The target is an EVE domain-containing protein from Mycolicibacterium.

Target sequence: MRIDLDTLGAWVIKCNPAVTELAPMVATGRANSSWCVAENYRTRLMAPGQQVVFWVSAHRQQGIWGAGTVTAAPAPVDGALRVGVCLPLLSRPVTAAELKVVPGLAGIEPLRAPQQSNPSWLHAGEWDLVAPLLSAAR

Starting nanobody, numbered sequentially rather than by an antibody scheme: QVQLVESGGGLVQSGDSLRLSCTASGRLSDFDVVGWYRQAPGKRRELVADIDTDGKTEYADSVKGRFTISRDNTKDTVYLQMNSLKPEDTAVYYCNAFSESLSRDYWGKGTQVTVSS

This is the structural model for those sequences.
Amino acid sequence: MRIDLDTLGAWVIKCNPAVTELAPMVATGRANSSWCVAENYRTRLMAPGQQVVFWVSAHRQQGIWGAGTVTAAPAPVDGALRVGVCLPLLSRPVTAAELKVVPGLAGIEPLRAPQQSNPSWLHAGEWDLVAPLLSAAR
Amino acid sequence: QVQLVESGGGLVQSGDSLRLSCTASGRLSDFDVVGWYRQAPGKRRELVADIDTDGKTEYADSVKGRFTISRDNTKDTVYLQMNSLKPEDTAVYYCNAFSESLSRDYWGKGTQVTVSS
Repeated sequence: MRIDLDTLGAWVIKCNPAVTELAPMVATGRANSSWCVAENYRTRLMAPGQQVVFWVSAHRQQGIWGAGTVTAAPAPVDGALRVGVCLPLLSRPVTAAELKVVPGLAGIEPLRAPQQSNPSWLHAGEWDLVAPLLSAAR
Repeated sequence: QVQLVESGGGLVQSGDSLRLSCTASGRLSDFDVVGWYRQAPGKRRELVADIDTDGKTEYADSVKGRFTISRDNTKDTVYLQMNSLKPEDTAVYYCNAFSESLSRDYWGKGTQVTVSS
């Protein structure tokens, strides 16, 4: 069953700190504004205004570190497909450990497949459960 | 561990037809979106056509009306019928299958299509 705009809750942009440095993002309070994305049917659906969460993997506090929106649809930049985002960081992460104990969130894609290419996604039902946790952590 | 094997590529003349096949080692019905991409030398890989489980298709504008994608789940195979071929269609054609349950896609090794004028 493919993603469609009726079932999409939010995209997930995943960061592995071994590949992309966290420190500059922490210093500015925002994740990087541009991310490489895979060339597939999902990225053709990405459009300005859609919800995005920022996921940090491979970290003691792995989980959701930020939330915001798509600012520019994926486009070729220097031979790679890149999406534009605005992703302010939360005041504290919503950790993978916290998410796993919420009924309905233990199976979300960034927990199941943390090393797959960007983007991952949350369906609308999952987003309804995640969004209040993000509000509490802003 | 799914493998996708393309076949049907070759050298043809402008205006000819070719039919590409992509056979999955597992069940093709386990994939939510299957399709074809192509990469010409020095260019990015681009979508040619895809088809979902409901039979909904998408085509690149450059191939609409000339190419047709179809799938046969009983043979675990996706097809690309390419009519009215042009030199601009010259590329390596790759099969892709996306599994939502595994949150990933799989790529074939590609098959060369060369269209001489």

Every structure and outcome here is a computed prediction, not a laboratory measurement.

## Variant 1: E100L

E100, in the binder's CDR3, hydrogen-bonds to target Y41 and forms a salt bridge with target R42, though it also lies near the like-charged target E109. Tighter or looser binding after E100L?

Prediction: Much looser. The variant has no reliable docked position. Leucine removes the possible repulsion but makes neither polar link, which probably costs far more.

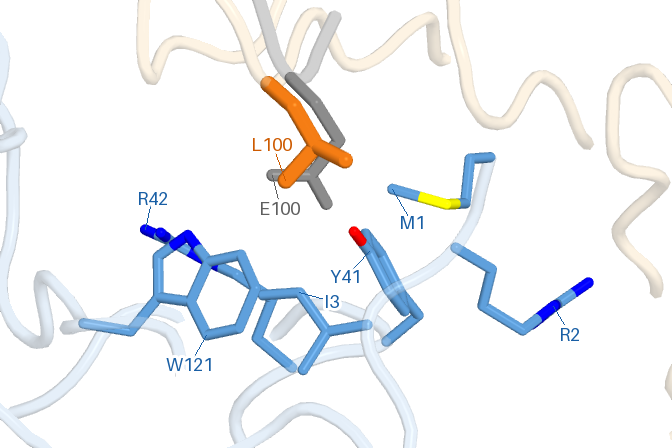
E100L beside target Y41 and R42, with the old side chain gray, the new one orange and target residues blue. Throughout, dashed lines are the polar contacts of just the one model drawn; a bond that most other predictions lack is treated as absent in the text.

## Variant 2: L102V

Binder L102, also in CDR3, only grazes target Q116. Does L102V favour binding or disfavour it?

Prediction: Neither, it seems. Valine brushes target A113 and Q116, so one marginal hydrophobic side chain apparently serves as well as the other.

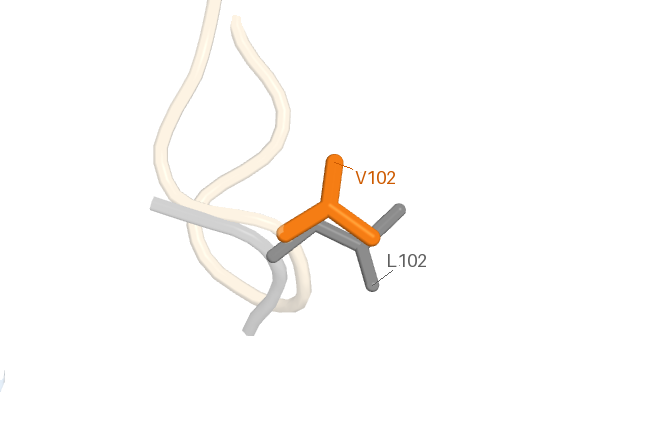
L102V, with no target residue close enough to draw.

## Variant 3: F98N

The binder's CDR3 residue F98 rests against target N40, Y41 and R42. Should F98N go into the affinity-maturation round?

Prediction: No; it seems to undermine binding. Its placement on the target becomes uncertain. A small polar amide probably cannot replace the broad surface of the aromatic ring.

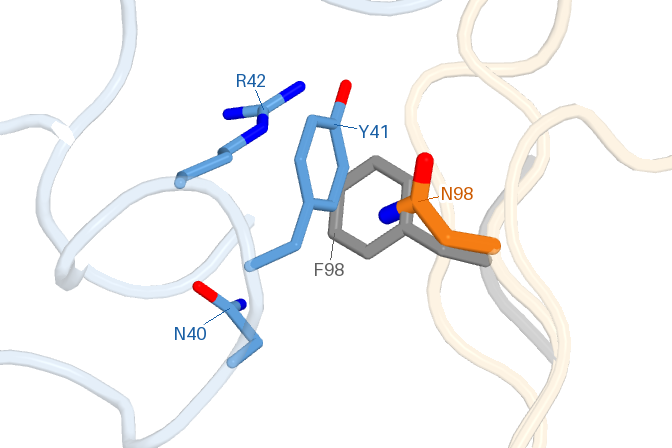
F98N with target N40, Y41 and R42.

## Variant 4: F31M

F31, in the binder's CDR1, has no consistent contact with the target. F31M: keep or toss, binding-wise?

Prediction: Either; binding looks unaffected. Methionine makes no lasting contact either, so the starting sequence remains the working design.

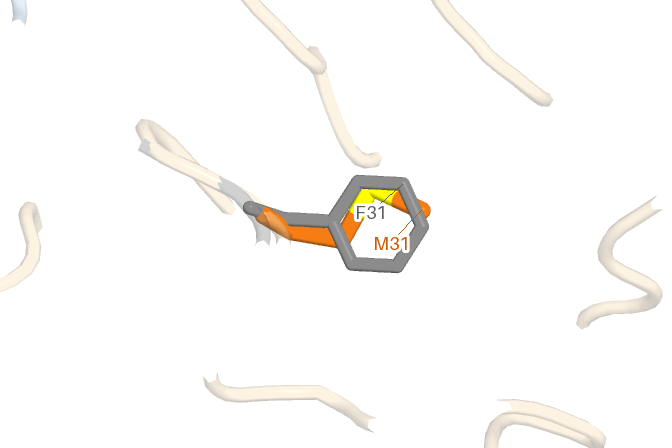
F31M, with no target residue within drawing range.

## Variant 5: R104T

Binder R104, in CDR3, lies against target Q116. Is binding tighter or looser after R104T?

Prediction: Neither, really. The shorter threonine only skims Q116, which suggests that arginine's charge and reach are dispensable here.

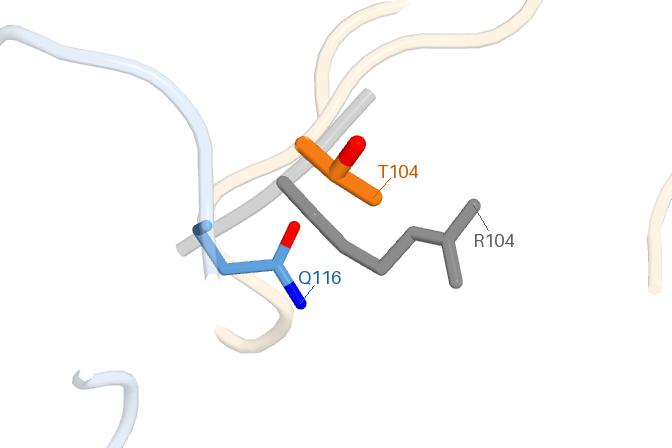
R104T next to target Q116.

## Variant 6: D32W

The binder's CDR1 residue D32 sits against target M1 and hydrogen-bonds to its backbone. Does D32W favour binding or disfavour it?

Prediction: Strongly disfavours it. No dependable binding arrangement emerges. The bulky indole may be hard to accommodate beside the start of the target chain.

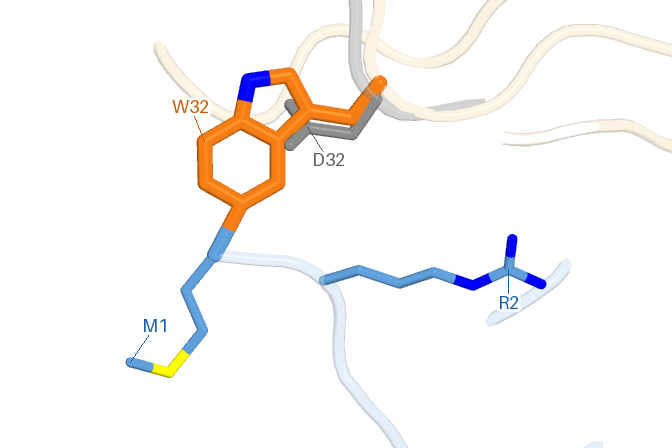
D32W with target M1 and R2.

## Variant 7: D50V

D50, in the binder's CDR2, forms salt bridges with both target R2 and R44. Does D50V belong in the affinity-maturation round?

Prediction: No; it appears to weaken binding. The model cannot place this variant with confidence. Valine probably leaves two positive side chains without their shared acidic partner.

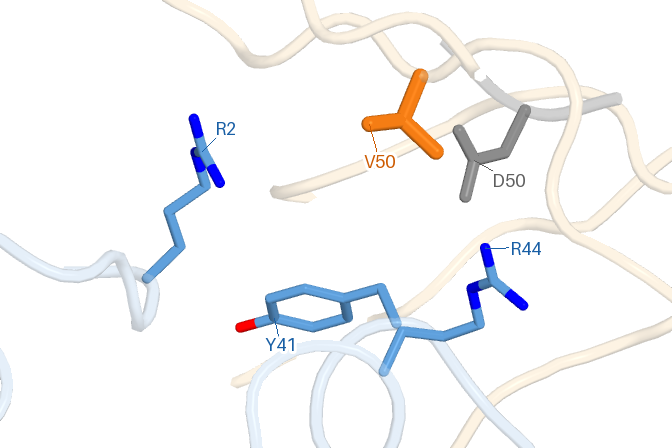
D50V among target R2, Y41 and R44.

## Variant 8: E58M

Binder E58, also in CDR2, makes another salt bridge to target R44. Keep or toss E58M, as far as binding goes?

Prediction: Either; binding is about the same. Methionine makes only slight contact with that arginine. This bridge seems expendable, perhaps because binder D50 can still balance the charge.

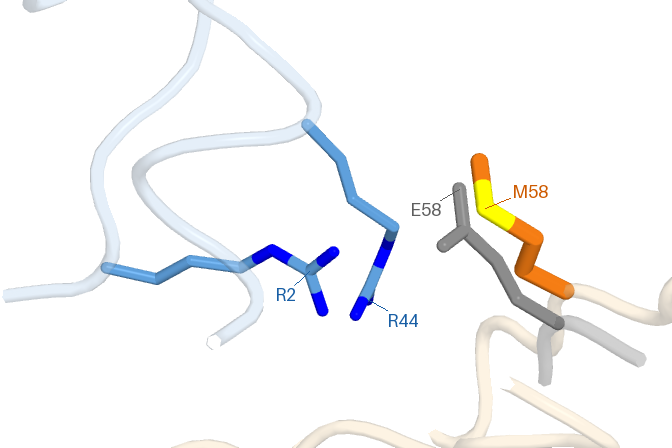
E58M with target R2 and R44.

## Variant 9: S103L

The binder's CDR3 residue S103 nestles against target E109 and hydrogen-bonds to both it and target R112. Tighter or looser binding after S103L?

Prediction: Looser. The variant finds no convincing position on the target. Leucine may be too large for the space next to these helical residues.

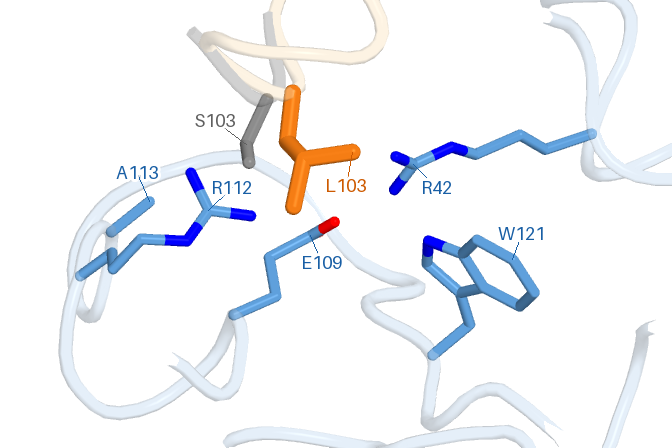
S103L laid onto the earlier design's pose, near target R42, E109 and R112.

## Variant 10: E100W

Binder E100 still has its hydrogen bond to target Y41 and its salt bridge to target R42. Does E100W favour binding or disfavour it?

Prediction: Disfavours it heavily. The docking is unreliable, as with leucine. Tryptophan could stack on tyrosine or arginine, but extra surface apparently cannot substitute for the carboxylate.

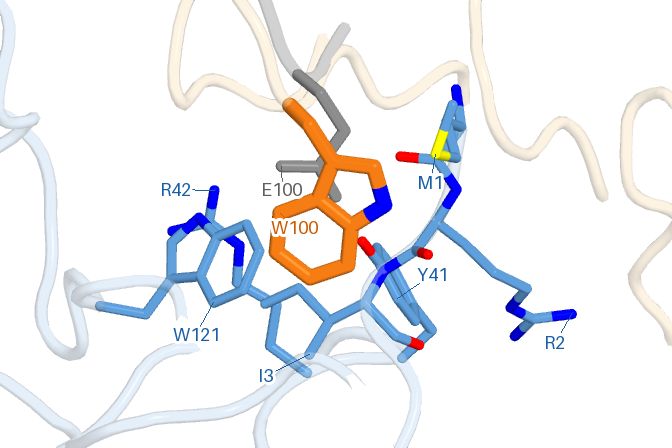
E100W laid onto the earlier design's pose, near target Y41, R42 and W121.

## Variant 11: S103H

Histidine, like binder S103 with its links to target E109 and R112, can form hydrogen bonds. Should S103H go into the affinity-maturation round?

Prediction: No; it seems to reduce binding. The complex has no trustworthy geometry. Since both a polar ring and leucine fare worse than serine, size is the likely shared problem.

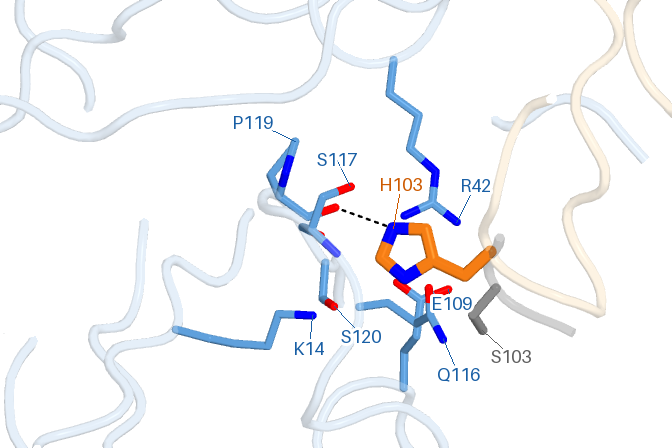
S103H with target residues including R42, E109 and Q116.

## Variant 12: D32E

D32E adds one methylene to the binder's CDR1 aspartate, which touches target M1 and hydrogen-bonds to its backbone. Keep or toss, binding-wise?

Prediction: Keep; binding improves, and this becomes the working design. E32 loses the hydrogen bond and only brushes M1, so its own contacts do not explain the gain.

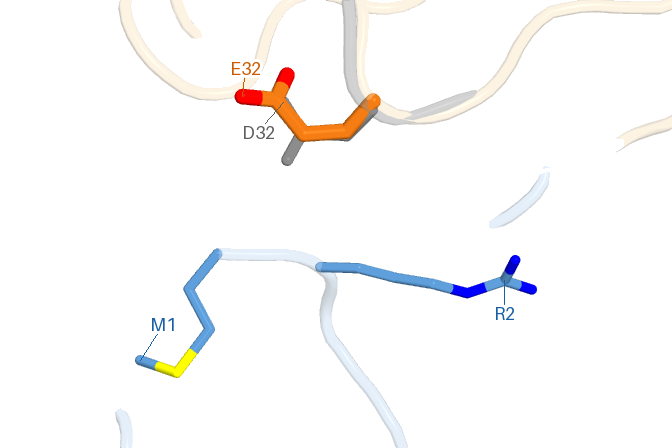
D32E beside target M1 and R2.

## Variant 13: E32S

E32S replaces the binder's new glutamate, and its faint contact with target M1, with a short neutral side chain. Tighter or looser?

Prediction: Neither, really. Serine lightly touches target R2 and Y41. Position 32 apparently needs no charge, and tryptophan's problem is more plausibly bulk than the lost hydrogen bond. The working design keeps E32.

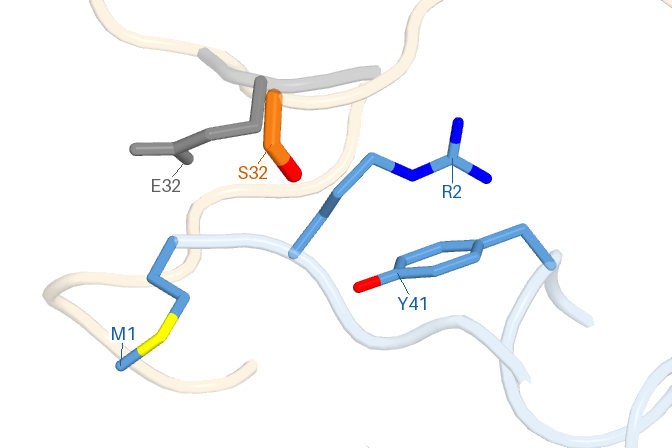
E32S with target M1, R2 and Y41.

## Variant 14: E100W with E32 present

In the working design, binder E100 retains its links to target Y41 and R42 and now also leans on target M1. Does E100W favour binding or disfavour it in this setting?

Prediction: Sharply disfavours it. Again no credible pose appears. The apparent need for glutamate's polar links persists after the CDR1 mutation.

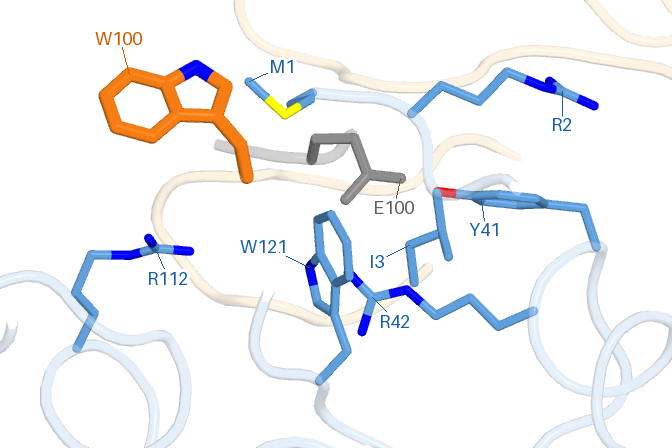
E100W among target M1, Y41, R42 and R112.

## Variant 15: S103D

Binder S103 now hydrogen-bonds only to target E109, and sits against both it and target Q116. Is S103D one for the affinity-maturation round?

Prediction: No; it seems to undermine binding severely. How the variant would dock is unclear. Aspartate is larger than serine and would put a negative charge beside E109, so repulsion probably adds to crowding.

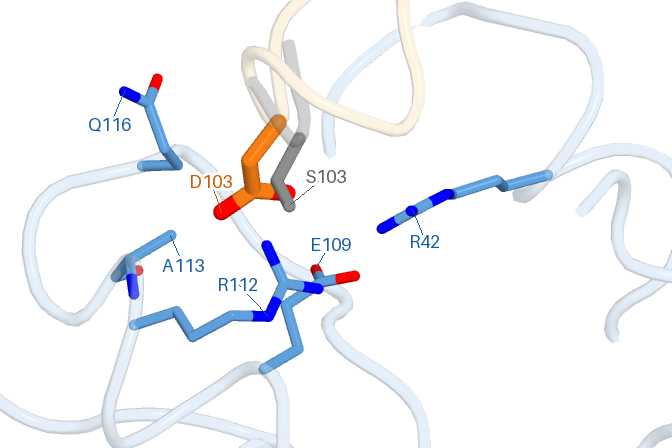
S103D laid onto the earlier design's pose, near target E109, R112 and Q116.

## Variant 16: S101D

S101, in the binder's CDR3, hydrogen-bonds through its backbone to target R112. S101D: keep or toss, binding-wise?

Prediction: Either; binding is essentially unchanged. Aspartate keeps the backbone bond, which needs no particular side chain, and gains no salt bridge. The working design retains serine.

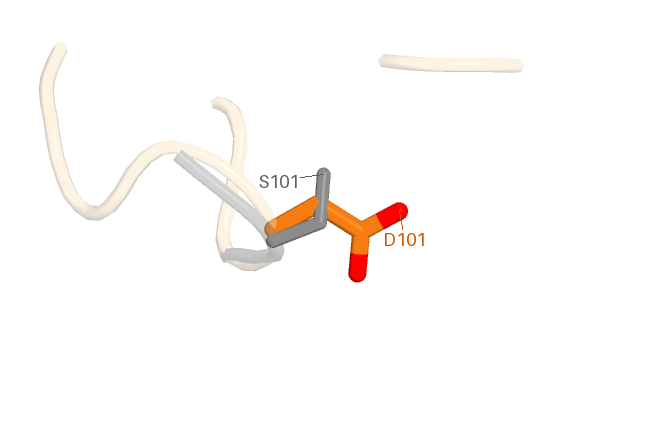
S101D, with no target residue near enough to be shown.

## Variant 17: S103A

S103A removes the hydroxyl from the binder serine that hydrogen-bonds to target E109 and also contacts target Q116. Tighter or looser binding?

Prediction: Much tighter, and the mutation joins E32 in the working design. Alanine still fits against E109 and Q116 without the hydrogen bond. Together with leucine, histidine and aspartate, this suggests a cramped site where smallness matters most. The hydroxyl may cost more to bury than its bond repays.

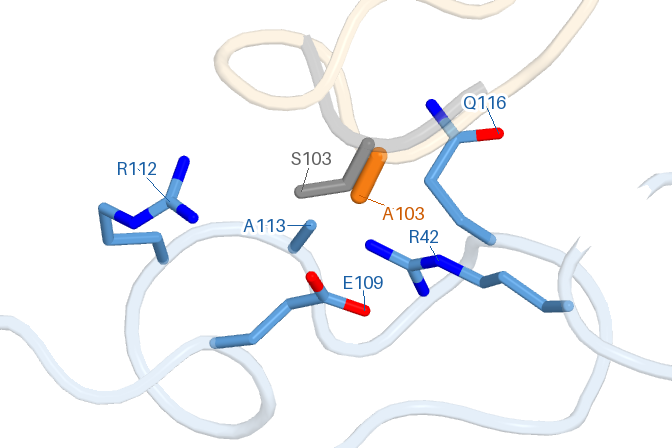
S103A with target E109, R112 and Q116.

## Variant 18: R104L

Binder R104 still rests on target Q116, now with A103 as its neighbour. Does R104L favour binding or disfavour it?

Prediction: Disfavours it, so arginine stays. Leucine also rests on Q116, leaving the contacts unable to explain the decline. Threonine's tolerance may point to a preference for polarity, though it was tried in the starting design.

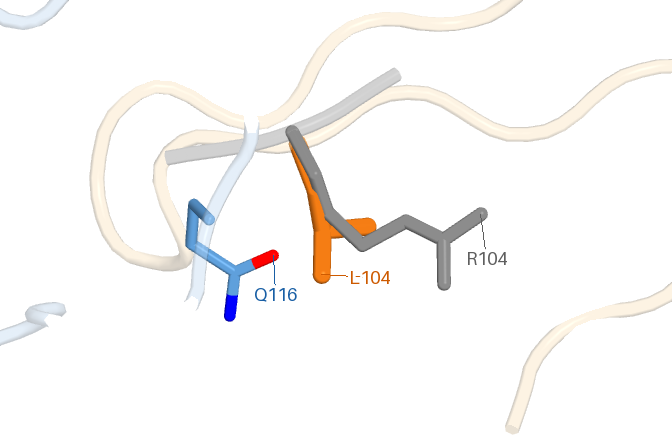
R104L next to target Q116.

## What the predictions favour

The best design overall carries D32E and S103A. It is predicted to bind far better than the start, and its modelled interface has moderate confidence.

Final sequence: QVQLVESGGGLVQSGDSLRLSCTASGRLSDFEVVGWYRQAPGKRRELVADIDTDGKTEYADSVKGRFTISRDNTKDTVYLQMNSLKPEDTAVYYCNAFSESLARDYWGKGTQVTVSS

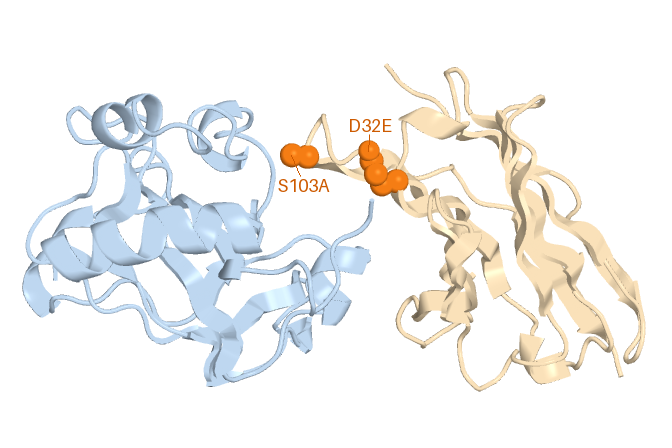
The final complex, target pale blue and binder pale orange, with the side chains that differ from the start as orange spheres.

The predictions favour a CDR3 that covers target N40, Y41 and R42 with an aromatic ring at position 98 and engages Y41 and R42 with glutamate at 100. Position 103 does best with a tiny nonpolar side chain against target E109 and Q116. In CDR2, an acid at 50 is favoured, pairing with target R44 in the final model.

Other modelled contacts are untested by mutation. These include binder V33 and D52 against target R2, binder Y37 and L47 at target R44, binder R45 paired with target E39, and binder D105 bonded to target N40.

Binder positions 31, 58, 101 and 102 each tolerate the one substitution tried. Position 32 does well with glutamate or serine, and 104 may prefer a polar residue. The predictions argue against hydrophobic replacements for D50 or E100, a small polar replacement for F98, tryptophan at 32, and larger or acidic side chains at 103.